The target was a DUF1330 domain-containing protein from Campylobacterales.

Target sequence: MEKYTVVIEGTFNDNKMQSEEFAQYSKRSNANGEAHGGIVKNKFMIEGNLTQSNTPHFVILIEFPSKDAAKKAFSSEEYLSIIYLRDIIFKDVKILLPK

Starting nanobody, numbered sequentially along the chain: QVQLVESGGGLVQAGGSLRLSCAASGRTFVVNLYGWFRQAQGKEREFVATIDWSGGLTYYTNSVKGRFTISRDDATNTVYLQMNSLKPEDTAIYYCAARQSWFFAKYTEVDDYDYWGQGTQVTVSS

Backbone model:
């Protein structure tokens, strides 16, 4: 139906960007997202914040075939099985559903 | 679809340098992780290097670390492989490959990549 973009933002725990946990999470989450039709629309590594508030390290925009597909991708059995890796590698992560 | 076209191959003496280019065209926003592979005569295609399109994360096979550098220019949708201190064993057809990636991952297998260039020959003479 109508394509739907999800916004993911987050910050890494110290020294986790080069970690084995991140490598595993990345590969499995990429495969899971692709299985649900997710396509990266944009990805930003954040250099700074002009307001001095909390600053994520990255922002990623992923387009899915529908809002339902996006919700299923992040509630699938495969995704749930790698949440423990997500909790190890990220200090903070938000998977945001825009209006 | 995405098209990848390599260039910059050729004949070079051992110890020399070459810079390979991979021009990406088409719907390039759907690919954001690039890799270089190589295939020597009689051997399987093997991983050389990969780069996330954000430019901060790279990974190299051990035999090229310190000699090869992968880089990219988003303005021209071009990926480069700078090859220094070339050895005869670097002789191969070099292929550019691409896929999408939400996060950086070490995609070192041929099956990990969705789009491929035609390859460019690098020959290192002693």
């Amino acid at each position: 139906m109508e394509k739907y973009t999800v916004v993911i933002e987050g910050t890494f725990n110290d020294n986790k960007m080069q970690s084995e946990e991140f490598a595993q999470y990345s590969k499995r989450s990429n495969a899971n997202g692709e299985a649900h039709g997710g396509i990266v629309k944009n990805k930003f590594m954040i250099e700074g914040n002009l307001t001095q508030s909390n600053t994520p390290h990255f922002v990623i925009l992923i387009e899915f075939p529908s809002k339902d597909a996006a919700k299923k991708a992040f509630s699938s059995e495969e995704y749930l099985s790698i949440i423990y890796l997500r909790d190890i590698i990220f200090k903070d992560v938000k998977i945001l559903l825009p209006k | 679809q995405v098209q990848l076209v390599e260039s910059g191959g050729g004949l070079v003496q051992a110890g020399g340098s070459l810079r390979l280019s991979c021009a990406a065209s088409g719907r390039t926003f759907v690919v954001n992780l690039y890799g270089w592979f190589r295939q020597a005569q009689g051997k399987e295609r093997e991983f050389v290097a990969t780069i996330d399109w954000s430019g901060g994360l790279t990974y190299y096979t051990n035999s090229v670390k310190g000699r090869f550098t992968i880089s990219r220019d988003d303005a021209t949708n071009t990926v480069y492989l700078q090859m220094n201190s070339l050895k005869p064993e670097d002789t191969a057809i070099y292929y550019c490959a691409a896929r999408q990636s939400w996060f950086f991952a070490k995609y070192t297998e041929v099956d990990d990549y969705d789009y491929w260039g035609q390859g460019t020959q690098v020959t290192v003479s002693s």

All structures and binding outcomes here were computational predictions, and none was measured.

## Tryptophan 102 to glutamine

Changing the binder's tryptophan 102 to glutamine sharply decreased predicted affinity relative to the starting design, the first template. In CDR3, Trp102 had rested against the target's Gly33, Gly38, Val40, Ile62, Phe64 and Phe74. The mutant had no reliable pose, and a polar amide probably suited this greasy patch poorly.

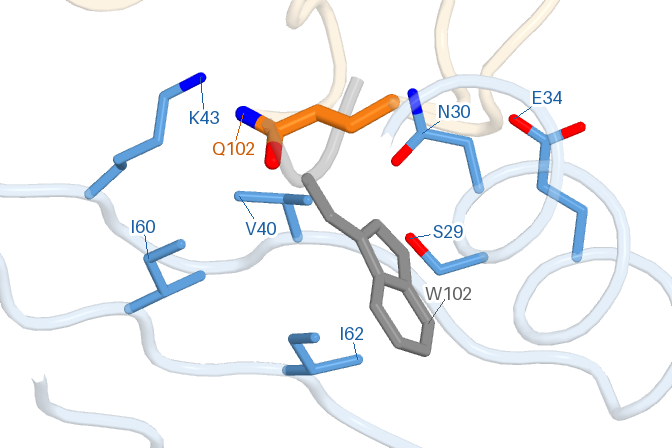
Tryptophan 102 to glutamine, overlaid on the template's pose near target Asn30, Val40 and Ile62, with the old side chain gray, the new one orange and target residues blue. Here and below, any dashes link polar atoms that lie close in one sampled model; a bond that most other predictions lack is treated as absent in the text.

## Tryptophan 102 to phenylalanine

The tryptophan 102 to phenylalanine mutant was expected to bind more strongly than the template. Phe102 kept the backbone hydrogen bonds to target Asn30 and Lys43, giving up Phe64 and Phe74 while adding packing against Asn30, Glu34 and Ile39. The smaller, fully nonpolar ring may have fitted more comfortably. This became the template.

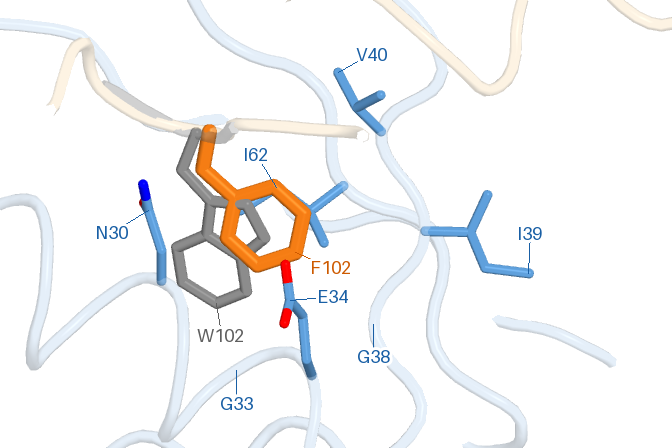
Tryptophan 102 to phenylalanine, with target Asn30, Gly33, Glu34, Val40 and Ile62.

## Positions 99 and 102

With arginine 99 to asparagine and phenylalanine 102 to tyrosine, the modelled interaction suffered badly, and no dependable pose emerged. Asparagine could not reproduce Arg99's salt bridge to target Glu34, and tyrosine brought a hydroxyl to a largely nonpolar site. Either substitution could have been responsible.

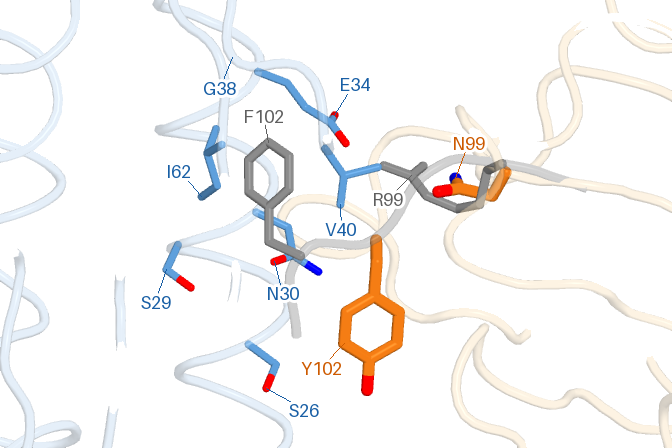
Phenylalanine 102 to tyrosine and arginine 99 to asparagine, overlaid on the template's pose near target Asn30, Glu34 and Val40.

## Arginine 99 to lysine

Arginine 99 to lysine alone was predicted to come out far behind the template. Lysine preserved the charge that had paired with target Glu34, yet no convincing pose was found. Arginine's reach or flat guanidinium group may have mattered at this CDR3 position.

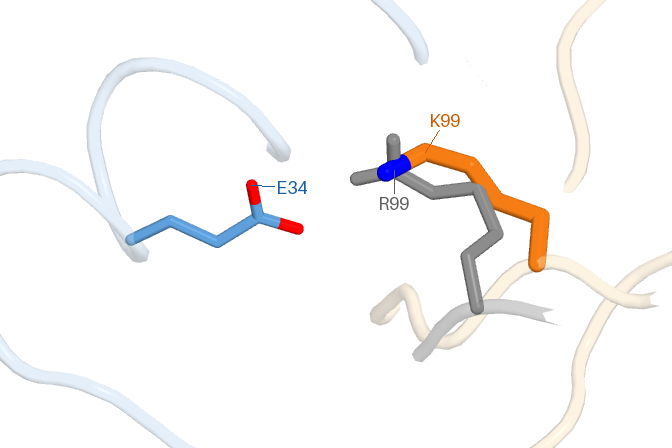
Arginine 99 to lysine, with target Glu34.

## Alanine 105 to leucine

Changing alanine 105 to leucine greatly decreased computed affinity. The CDR3 alanine had lain against Ser26 and Lys27 on a target helix. Leucine may have crowded that helix in this template, though the mutant gave no reliable pose to check.

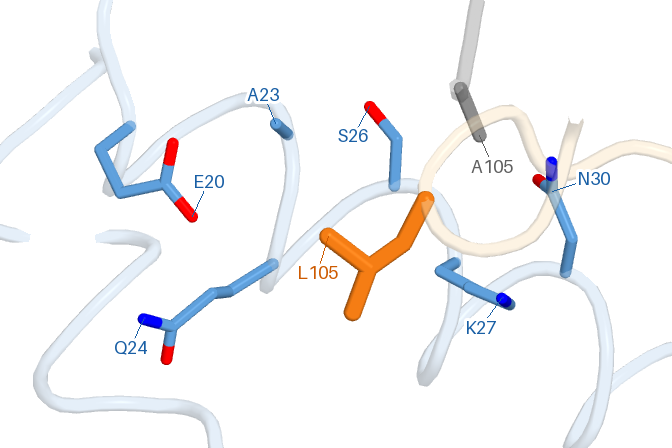
Alanine 105 to leucine, overlaid on the template's pose near target Ala23, Ser26 and Lys27.

## Positions 54 and 57

Serine 54 to tyrosine together with leucine 57 to tyrosine, both in CDR2, gave stronger predicted binding. Where Ser54 had touched target Met45, Tyr54 lay along Asn42 and Lys43, while Tyr57 kept leucine's contact with Met17. The binder's Lys106 also gained a backbone hydrogen bond to target Lys27. The broad rings plausibly covered more surface, but neither could be credited alone. Both were carried forward.

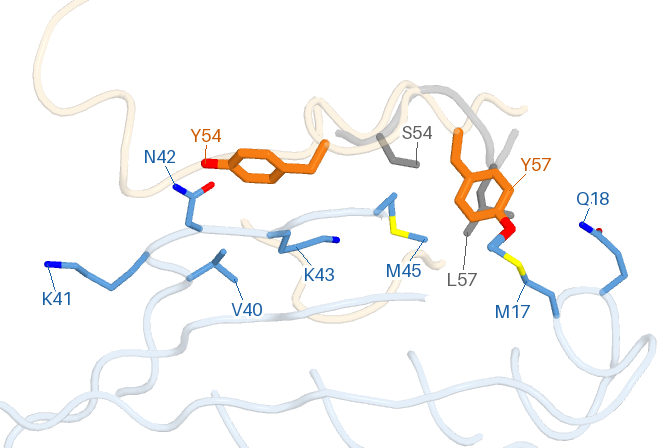
Serine 54 to tyrosine and leucine 57 to tyrosine, with target Met17, Asn42, Lys43 and Met45.

## Positions 54 and 102

Under tyrosine 54 to tryptophan plus phenylalanine 102 to isoleucine, the predicted interaction suffered. Trp54 left target Asn42 and lay against Lys43, Phe44 and Met45. Ile102 reached Ile60 but lost Gly33, Gly38 and the backbone hydrogen bond to Asn30. A branched side chain may have covered the glycines less well than a flat ring, although the tryptophan could also have been the cause.

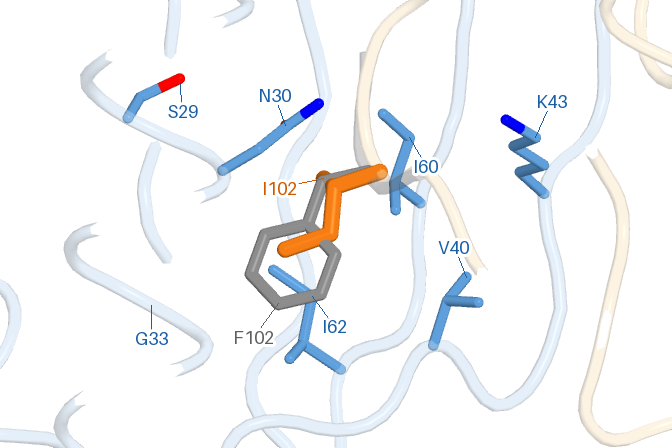
Phenylalanine 102 to isoleucine, with target Asn30, Gly33, Val40, Ile60 and Ile62.

## Tyrosine 54 to phenylalanine

Tyrosine 54 to phenylalanine was expected to finish far behind the template. Without its hydroxyl, the ring moved from target Asn42 and Lys43 to the nonpolar Met45 and Ile60, and the binder's Lys106 lost its bond to Lys27. This suggested that the hydroxyl had helped settle this template's pose.

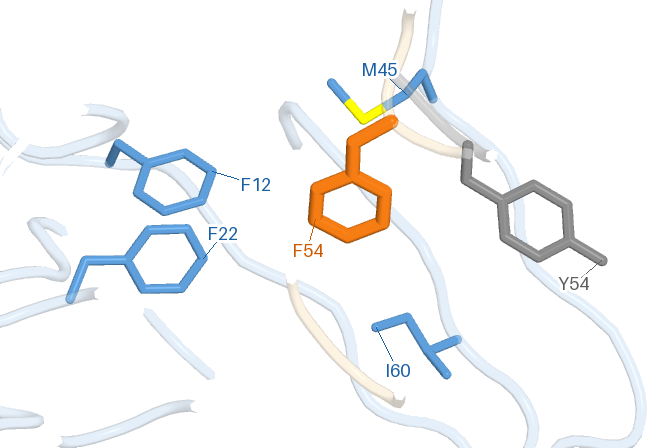
Tyrosine 54 to phenylalanine, with the old binder overlaid on the new pose near target Met45 and Ile60.

## Positions 32 and 101

Changing asparagine 32 to glutamine and serine 101 to arginine sharply lowered predicted affinity and left no trustworthy pose. In CDR1, Asn32 had only grazed target Val40 and Lys43. Ser101 had hydrogen-bonded to Asn30 and, through its backbone, to Lys43. A bulky cation beside that lysine was a plausible problem, but its effect was not isolated.

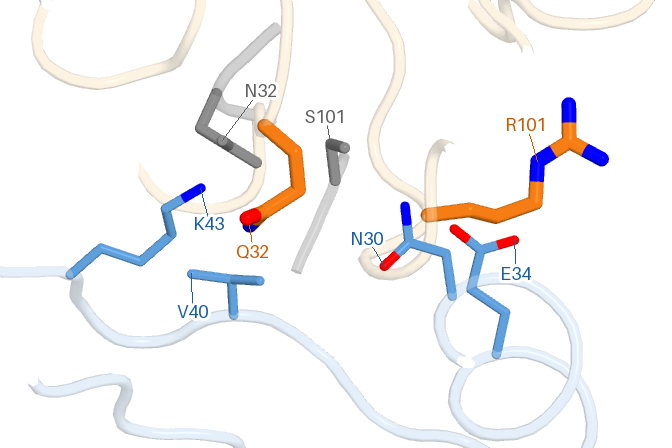
Serine 101 to arginine and asparagine 32 to glutamine, overlaid on the template's pose near target Asn30, Val40 and Lys43.

## Tyrosine 54 to aspartate

The tyrosine 54 to aspartate mutant was predicted to bind more weakly than the template. Asp54 touched only target Met45 and formed no salt bridge with Lys43. The binder's Phe102 regained contact with Glu34, but Lys106 lost its bond to Lys27. The short carboxylate apparently could not replace the ring's packing.

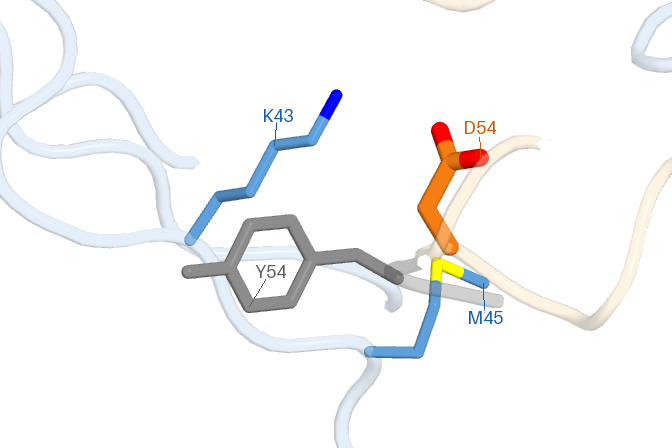
Tyrosine 54 to aspartate, with the old binder overlaid on the new pose near target Lys43 and Met45.

## Phenylalanine 103 to isoleucine

With phenylalanine 103 to isoleucine, the computed interaction suffered severely. This CDR3 ring had nestled among the target's Phe22, Tyr25, Ser26, Phe58, Ile60 and Phe90. The mutant could not be placed reliably, suggesting that this aromatic pocket needed a ring's size and shape as well as hydrophobicity.

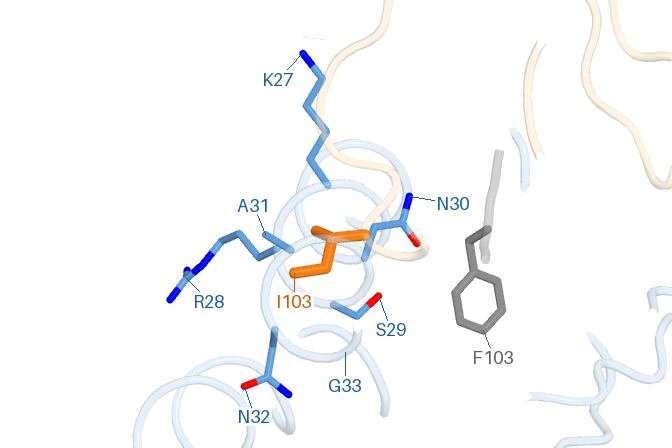
Phenylalanine 103 to isoleucine, overlaid on the template's pose near target Ser29, Asn30 and Gly33.

## Aspartate 52 to alanine

Aspartate 52 to alanine was predicted to fall far behind the template, with no credible pose. The substitution removed CDR2's salt bridge to target Lys43. That charge pair probably helped anchor the loop against the target's strand.

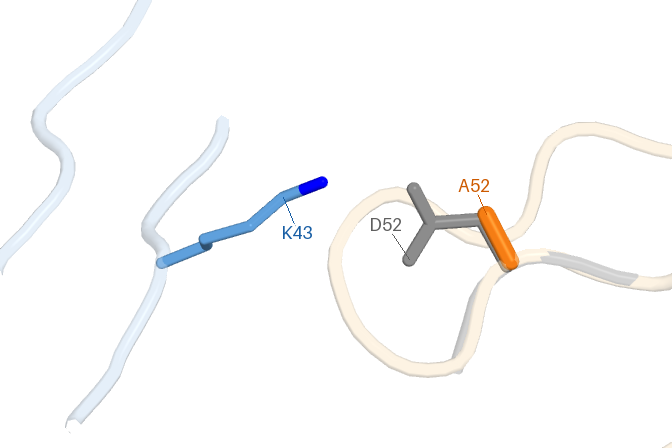
Aspartate 52 to alanine, overlaid on the template's pose near target Lys43.

## Positions 55 and 57

Changing glycine 55 to lysine and tyrosine 57 to isoleucine greatly decreased modelled affinity. Gly55 had just brushed target Met45, and Tyr57 had rested on Met17. With no dependable pose, the cost of adding a long cation could not be separated from that of losing the ring.

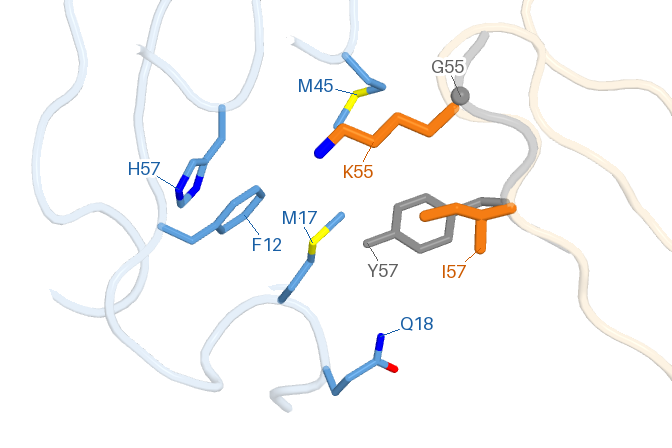
Tyrosine 57 to isoleucine and glycine 55 to lysine, overlaid on the template's pose near target Met17 and Met45.

## Glycine 55 to alanine

The glycine 55 to alanine mutant was expected to bind much more strongly than the template. Ala55 itself only skimmed target Lys43 and Met45, but contacts shifted elsewhere. The binder's Asp52 added packing against Lys43, and Gln100 gained a hydrogen bond to Glu34 and contact with Ile39. Meanwhile Arg99's salt bridge disappeared, as did the backbone bonds from Phe102 to Lys43 and Phe103 to Asn30.

The methyl group's own contacts hardly explained the gain, so alanine may have acted by restricting CDR2's flexibility. This became the template.

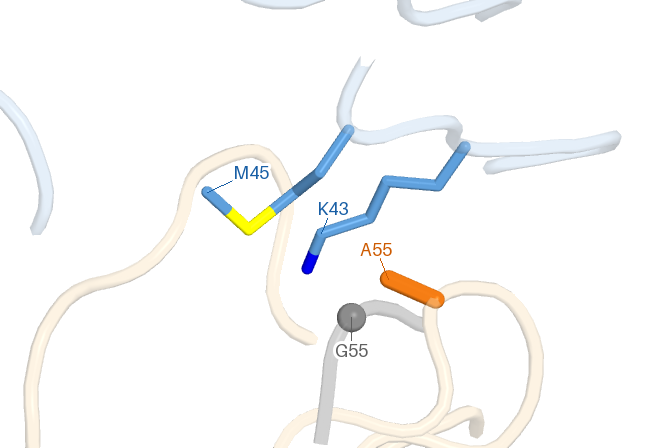
Glycine 55 to alanine, with target Lys43 and Met45.

## Tyrosine 54 to arginine

With tyrosine 54 to arginine, the predicted interaction suffered heavily. Tyr54 now ran along the target strand from Val40 to Lys43, hydrogen-bonding to the Lys41 backbone. Arg54 bonded to the backbones of Val40 and Lys41 but lost Asn42 and Lys43. The binder's Phe102 also lost Val40, and Asp114 came close to the like-charged Glu34. Reduced packing and a cation near two lysines probably outweighed the extra bond.

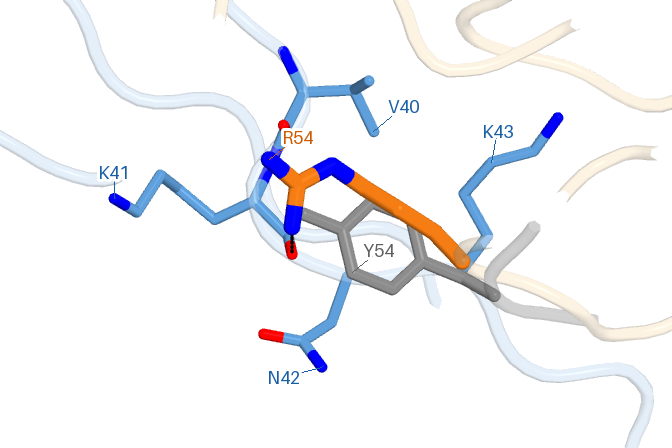
Tyrosine 54 to arginine, with target Val40, Lys41, Asn42 and Lys43.

## Positions 54 and 105

Tyrosine 54 to phenylalanine with alanine 105 to leucine was predicted to come out about level with the template. Phe54 kept the strand packing without the hydrogen bond, and Leu105 added target Ala23 and Ser26 to alanine's Lys27 contact. The binder's Gln100 gained a backbone bond to Asn30, while Asn32 and Asp52 lost packing on Val40 and Lys43, respectively.

Each substitution had fared poorly alone in earlier templates, so Ala55 or their pairing may have made them tolerable. Neither was kept.

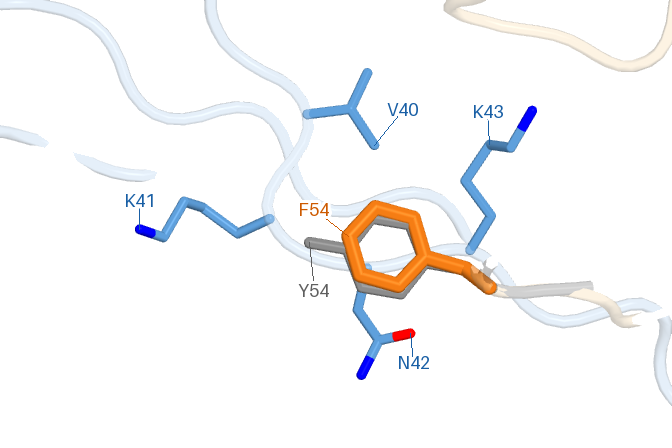
Tyrosine 54 to phenylalanine, with target Val40, Lys41, Asn42 and Lys43.

## The final design

The best design carried serine 54 to tyrosine, glycine 55 to alanine, leucine 57 to tyrosine and tryptophan 102 to phenylalanine. It had a confidently modelled interface and was predicted to bind far better than the starting nanobody.

Final sequence: QVQLVESGGGLVQAGGSLRLSCAASGRTFVVNLYGWFRQAQGKEREFVATIDWYAGYTYYTNSVKGRFTISRDDATNTVYLQMNSLKPEDTAIYYCAARQSFFFAKYTEVDDYDYWGQGTQVTVSS

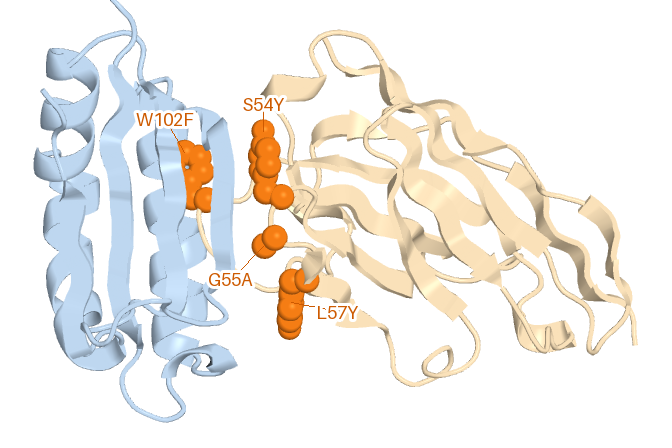
The final complex, with the target pale blue, the binder pale orange and side chains differing from the start as orange spheres.

The predictions favored aromatic CDR3 residues on the target's nonpolar surface between helix and sheet: Phe102 over Gly33, Gly38, Val40 and Ile62, and Phe103 among Phe22, Tyr25 and Phe58. Phe104, never varied, extended this cover to Met17 and Met45, while Gln100 and Ser101 supplied hydrogen bonds. In CDR2, they favored acidic Asp52 against target Lys43, a tyrosine ring at 54 along the strand, and a small alanine at 55. Tyr57 was retained without a clear final contact.

They disfavored glutamine at 102, a branched side chain at 103, removal of Asp52's carboxylate, and either charge at 54. Replacing Arg99 also fared badly, although its salt bridge was later lost. Phenylalanine at 54 and leucine at 105 depended on context and offered no predicted gain.